Side-chain choices in a minibinder for a Corynebacterium Hint domain protein

A protein surface that mixes exposed hydrocarbon with charged groups poses a double problem: a binder must cover the nonpolar parts without stranding polar groups away from water. Here that surface belonged to a Hedgehog/Intein (Hint) domain-containing protein from Corynebacterium, and the binder was a 75-residue minibinder. All structures and binding outcomes below were computed, and none was measured.

Target sequence: MDPSLHLRPLPTITTGPHPADIYATGTPLLIPLGAGVVTTIHQTTGNGSSTELTTDDLVTRDTTVGGLWADAALTMLATLGRLTAVHGTALRRRYLTDGLWEVGVIDDPFPAAGLIGHPLLIRPTLRILQDTPQVSVTAGGRLLVLEDDAPPPSLDRVLAGETCSPVLTLTDGALQ

Starting binder: SSSSDDDADDGYTEEEKQKLLKKIKKLFKKIKKKISSKNKKEILVNLLFILAKKLPKKYNASFISRIIDTVLDIA

Structure prediction before any mutation:
């Protein structure tokens, strides 16, 4: 298990890579999460920046896409455990406007959007969030939550033009 | 038939895994009964995170998923 791994869902709904591109040398790893949303896998370097992993990393690490995806999720779970042991909790809420708030991870060890990047992370996150939450992920790696009964806010105005995904419904280990 | 999608073997039998799941279930049920706060779900998930800090050293992802599901069914 590589402790530098994390997940980063893309905010743009994509048709996905062409099937031939998935297996080409150096092709970014795109893992479908549902509803046209994919996640990427990143490794944090010693200077605090991160790099996106590709099919070359599967060869170097002698692993599969599913194995690397799970390793990243398990690394993030372990980090949440460390933060909880130190701070008593790992996640924070920050209200942005009526009916819209974001999830923060204490000390920002990875983008909060990564919390929906794998079923191992979605399931415990869902228990902390409201039942059947509506979410959006941003280009900056933020995880936004929309309250059930609130009218949809103008995400464009709140995010000052930062790209965000369409609103997604988070259910038992899947996006809709 | 191919087995290219197999989890890494963690060296535990299904019987050993079932015994551990039962112990974890009993432990988290006891903890749940002692929590008087209306934030029971959040507290149990935070305890799951603390437990999950140690699990990747011993178990494969498939079994860790079963442990997580066992705790979340209680929460």
């Amino acid at each position: 298990m590589d402790p530098s791994l994390h997940l980063r869902p893309l905010p743009t709904i994509t048709t996905g890579p062409h099937p031939a591109d998935i297996y080409a040398t150096g092709t970014p790893l795109l893992i479908p999460l549902g509803a046209g949303v994919v996640t990427t896998i990143h490794q944090t370097t010693g200077n605090g920046s991160s790099t996106e992993l590709t099919t070359d990393d599967l060869v170097t690490r002698d692993t599969t896409v599913g194995g690397l995806w799970a390793d990243a999720a398990l690394t993030m779970l372990a980090t949440l455990g460390r933060l909880t042991a130190v701070h008593g909790t790992a996640l924070r809420r920050r209200y942005l406007t009526d009916g819209l708030w974001e999830v923060g991870v204490i000390d920002d060890p990875f983008p909060a959007a990564g919390l929906i990047g794998h079923p191992l992370l979605i399931r415990p996150t869902l228990r902390i969030l409201q039942d059947t939450p509506q979410v959006s992920v941003t280009a900056g790696g933020r995880l936004l939550v929309l309250e059930d009964d609130a009218p949809p806010p103008s995400l464009d105005r709140v995010l000052a033009g930062e790209t965000c995904s369409p609103v997604l419904t988070l259910t038992d280990g899947a996006l809709q | 038939s191919s087995s290219s999608d197999d989890d890494a073997d963690d060296g535990y039998t299904e019987e050993e895994k079932q015994k551990l799941l039962k112990k974890i279930k009993k432990l988290f049920k006891k903890i749940k009964k002692k929590i008087s706060s209306k934030n029971k779900k959040e507290i149990l998930v935070n305890l799951l995170f603390i437990l999950a800090k140690k699990l990747p050293k011993k178990y494969n992802a498939s079994f860790i998923s079963r442990i997580i599901d066992t705790v979340l069914d209680i929460a």

Binder helices 2 and 3 lay across two helical stretches of the target, around L77 and P124. Each candidate was made from the incumbent, the best design up to that point.

The first candidate carried D69E+L72E in helix 3, where D69 formed a salt bridge with target R123 and L72 rested on R123, P124 and R127. With the binder so modified, predicted affinity fell. E72 kept those neighbours and paired with R127, but E69 only grazed R123. The new salt bridge apparently did not repay losing both the old one and the leucine.

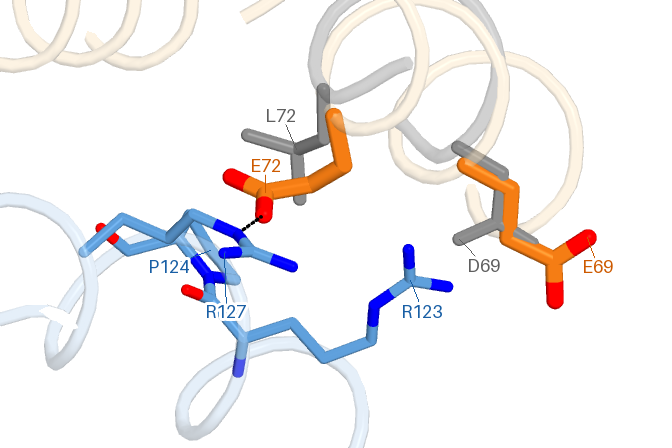
D69E+L72E beside target R123, P124 and R127, with old side chains gray, new ones orange and target residues blue. These views use one predicted model apiece and draw its polar contacts as dashes; the text counts only contacts that most of the models share.

Next came I68F+L72Q, replacing the same leucine and an isoleucine that brushed target L77, L120 and P124. The pair was a large setback for predicted binding. No reliable pose emerged, so contacts could not explain the result.

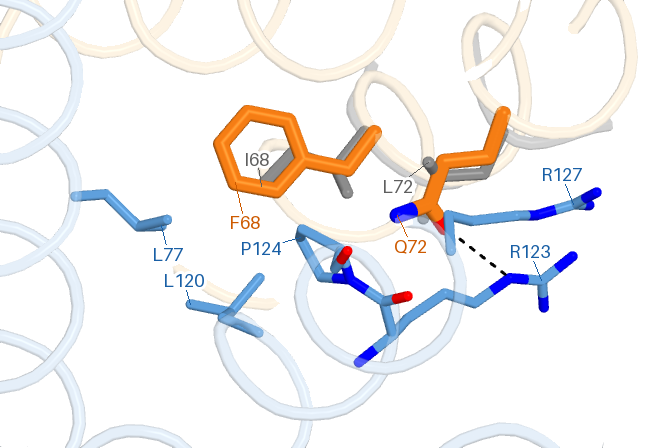
I68F+L72Q near target L77, L120, R123, P124 and R127.

K41R+K53S altered helix 2, where K41 just reached target R127 and D131, and K53 lay over G81 and R82. Introducing both raised predicted affinity, making a new incumbent. R41 leaned on target R127 and formed a salt bridge with D131, while S53 settled against A78 and G81. Better charge pairing and a closer approach may both have helped.

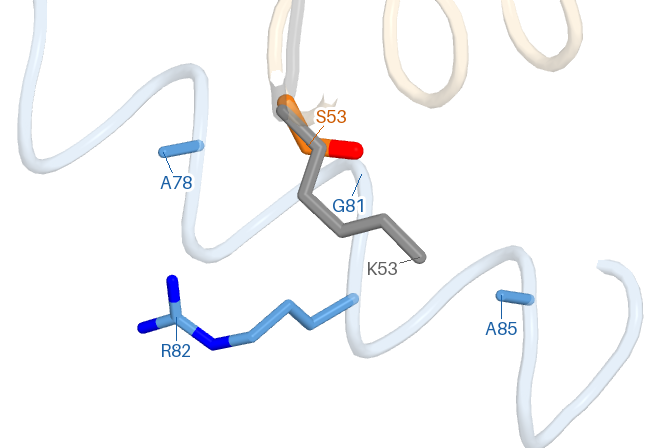
K53S facing target A78, G81, R82 and A85.

A75V enlarged the binder's last residue, which had no lasting target contact. Modelled binding stayed put, and the substitution was dropped. Valine reached target R127, but binder I68 left P124, perhaps an even trade.

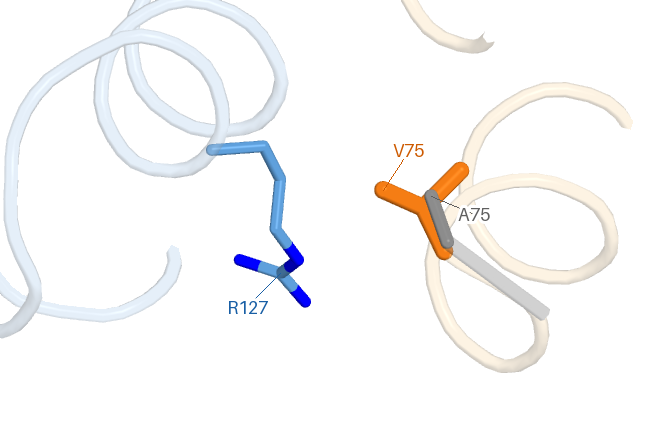
A75V beside target R127.

D6N+L48F changed a loop aspartate that skimmed target G66 and G67, and a helix 2 leucine without a steady partner. Given both, the complex was expected to be less stable. N6 held no contact and F48 met target P124, which left the decline unexplained.

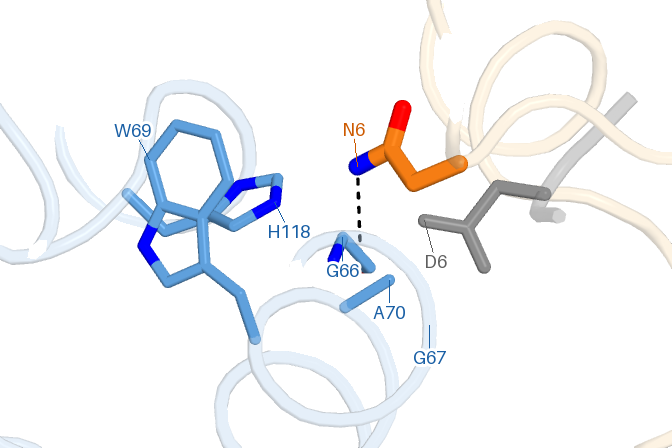
D6N near target G66, G67, W69 and A70.

D6L+F49Y changed that aspartate and a helix 2 ring seated on target L77, L80, P124 and I128. Through this modification predicted affinity held steady, and the incumbent remained. L6 grazed target G66 and A70, while Y49 kept the ring's partners and added A90, suggesting room for a hydroxyl.

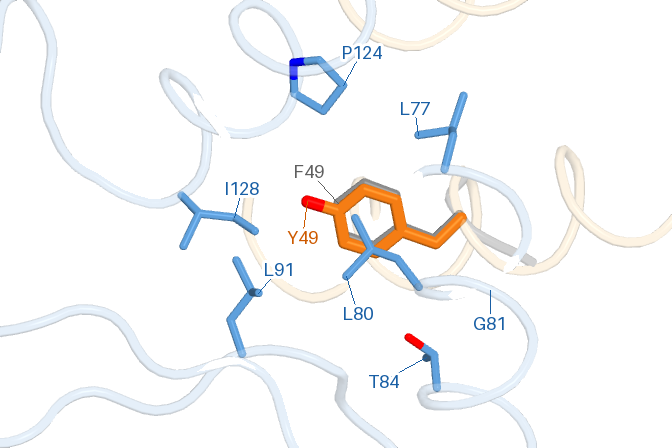
F49Y among target L77, L80, P124 and I128.

D6S+D69E replaced the loop aspartate and the one paired with target R123. The change was neutral for computed binding and was not kept. S6 had no steady partner, and E69 lay against target L120. The pose shifted, bringing binder A52 and I68 onto target L77, which may have offset the lost salt bridge.

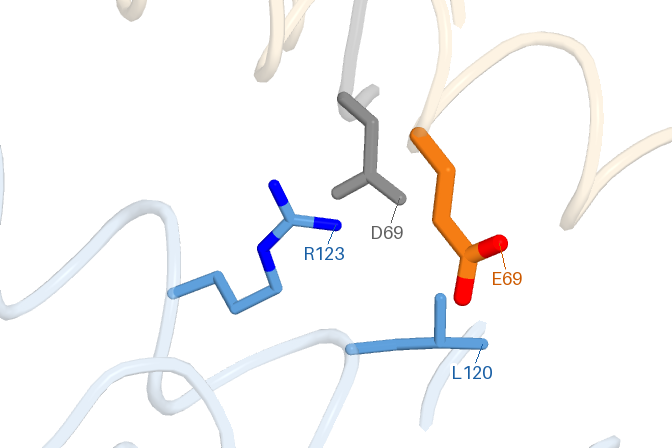
D69E beside target L120 and R123.

V45Q+P56A replaced a valine resting on target P124 and I128, and a helix 2 proline that by now had no steady contact. Introducing them raised predicted affinity, and both were carried forward. Q45 still met target I128 and hydrogen-bonded to the backbone of P124 and T125, while binder R41 and N46 gained backbone bonds to target I128 and G88. These bonds were a plausible cause, though alanine also suits a helix better than proline.

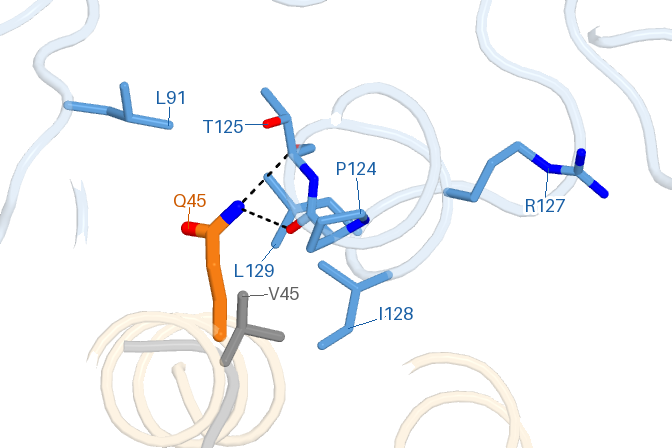
V45Q beside target P124, T125, I128 and L129.

N46T+F49S followed. N46 touched target T84 and T89 besides bonding to G88, and F49 now contacted L77, L80, A90, L91 and P124. Predicted binding went down sharply, and the binder could not be placed with confidence. Serine probably left the ring's nonpolar pocket empty, although threonine may have contributed.

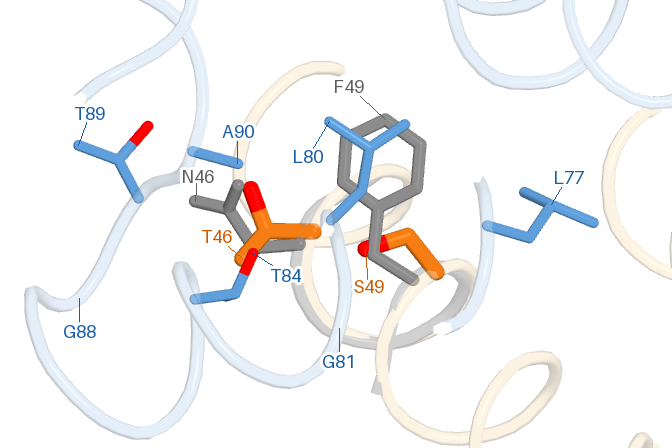
N46T+F49S laid onto the incumbent's pose, near target L77, L80, T84 and G88.

N46E alone changed that asparagine beside target T84, G88 and T89. With it, the modelled complex was about as stable as before, and the incumbent stood. Glutamate kept the packing and hydrogen-bonded to T89 in place of G88, apparently an equivalent arrangement.

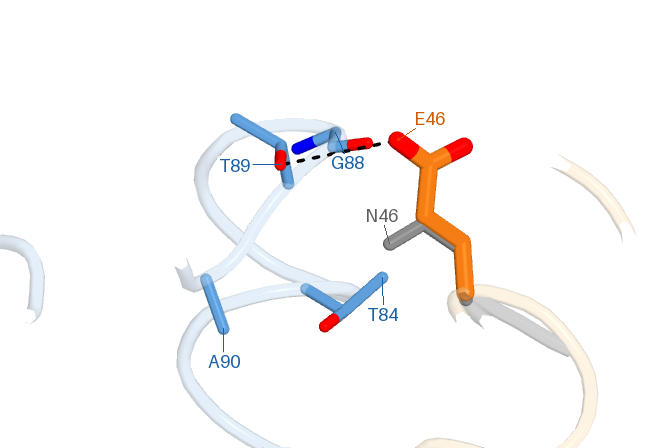
N46E beside target T84, G88, T89 and A90.

I50V+I68W replaced isoleucines lying on target T84 and on L120 and P124, respectively. The modified binder's predicted affinity fell. V50 kept T84, and W68 added target L77, R123 and a bond to the L120 backbone. However, binder F49, S53 and I64 lost contacts with target L77, A78 and L74, so the bulky indole may have gained at its neighbours' expense.

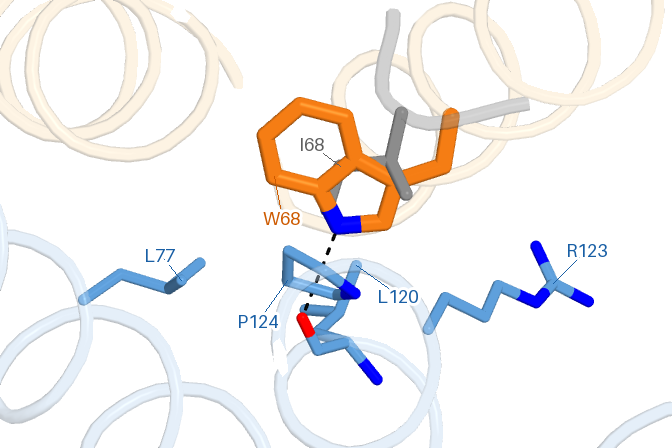
I68W among target L77, L120, R123 and P124.

Q45M+F49N replaced the glutamine bonded to the target backbone and the ring in the leucine-lined pocket. Together they were a severe setback for predicted binding, leaving no trustworthy pose. Methionine cannot reproduce those hydrogen bonds and asparagine is small and polar, so either could have been responsible.

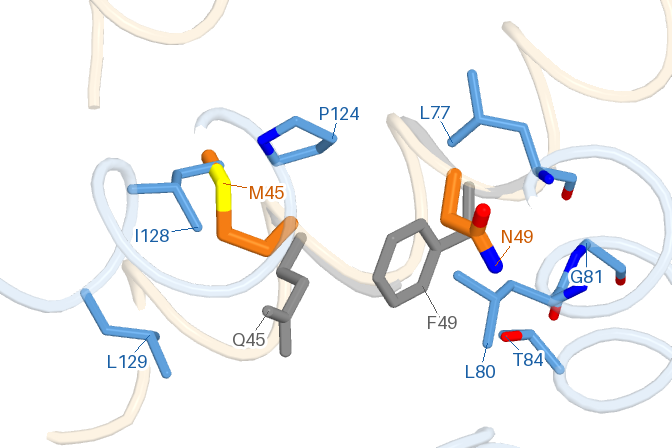
Q45M+F49N laid onto the incumbent's pose, near target L77, L80, P124 and I128.

S53G removed a side chain that sat against target A78 and G81 and bonded to the A78 backbone. Introducing it raised predicted affinity, and this candidate became the incumbent. Glycine itself made only glancing contact, but binder Q45, I50 and A56 gained packing with target L129, A85 and L74. Removing bulk probably let helix 2 seat more closely.

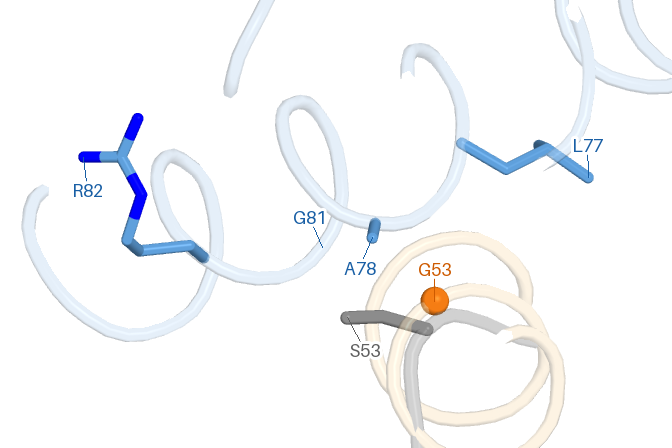
S53G facing target L77, A78, G81 and R82.

F49L+A56F replaced the ring touching target L77, L80, L91 and P124, and the alanine on L74. Computed binding went down. L49 retained only target L80, while F56 reached M1 and A78. A ring farther along the helix seemingly could not compensate for an underfilled pocket.

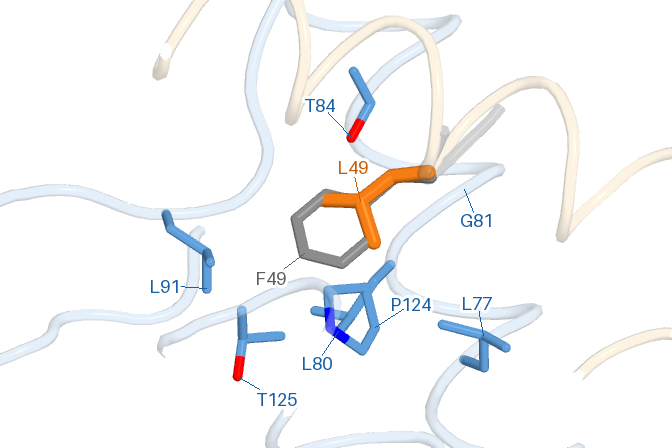
F49L among target L77, L80, L91 and P124.

F49H offered a different ring to the same pocket. With histidine, the complex was predicted to be about as stable, and phenylalanine was retained. H49 kept target L80 and P124 and hydrogen-bonded to T125, perhaps balancing the lost leucine contacts.

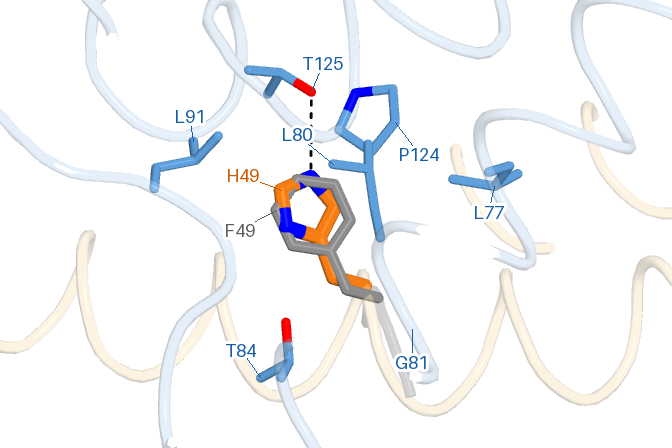
F49H among target L77, L80, P124 and T125.

I68M+L72F changed residues lying on target L120, R123 and P124, and on R123, R127 and I128, respectively. With this modification predicted affinity held steady, and neither was kept. M68 exchanged target L120 for L77 and F72 kept the leucine's partners, suggesting some latitude in nonpolar shape.

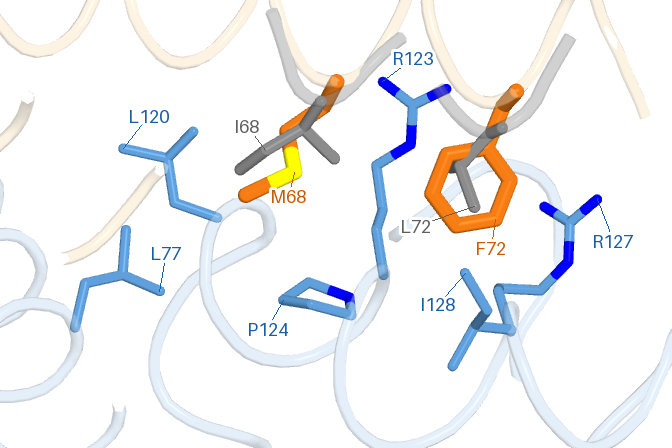
I68M+L72F near target L77, L120, R123, R127 and I128.

S65H replaced a helix 3 serine hydrogen-bonded to target R123. It was a neutral change for modelled binding and was left out. Histidine lay against target P119 and L120, apparently trading the bond for packing of similar worth.

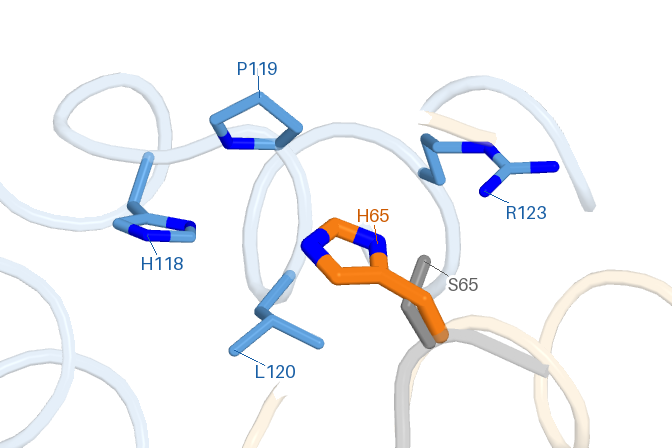
S65H beside target H118, P119, L120 and R123.

The best design was therefore the S53G candidate, carrying K41R+V45Q+K53G+P56A relative to the start. It was predicted to bind far better than the starting binder, with a confidently modelled interface.

Final binder: SSSSDDDADDGYTEEEKQKLLKKIKKLFKKIKKKISSKNKREILQNLLFILAGKLAKKYNASFISRIIDTVLDIA

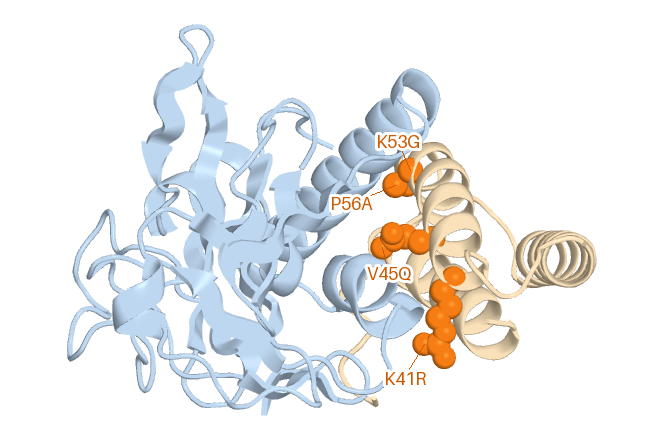
The final complex, with the target pale blue, the binder pale orange and side chains that differ from the start as orange spheres.

The predictions favored a binder anchored by helix 2, with an aromatic ring at position 49 in the pocket around target L80 and P124. Phenylalanine, tyrosine and histidine all served, whereas candidates with leucine, serine or asparagine lost ground, each alongside a second substitution. Around that ring, the favored design had arginine at binder position 41 to pair with target D131, glutamine at 45 for backbone hydrogen bonds, a hydrogen-bonding residue at 46, glycine at 53 and alanine at 56. Of the retained substitutions, only the glycine was tested alone.

On helix 3, the predictions favored nonpolar residues at 68 and 72, while the polar contacts from 65 and 69 to target R123 appeared replaceable. They argued against bulky rings at 48 or 68 and polar residues at 72, though only through paired substitutions, and they gave little reward for new contacts that came at the cost of existing ones.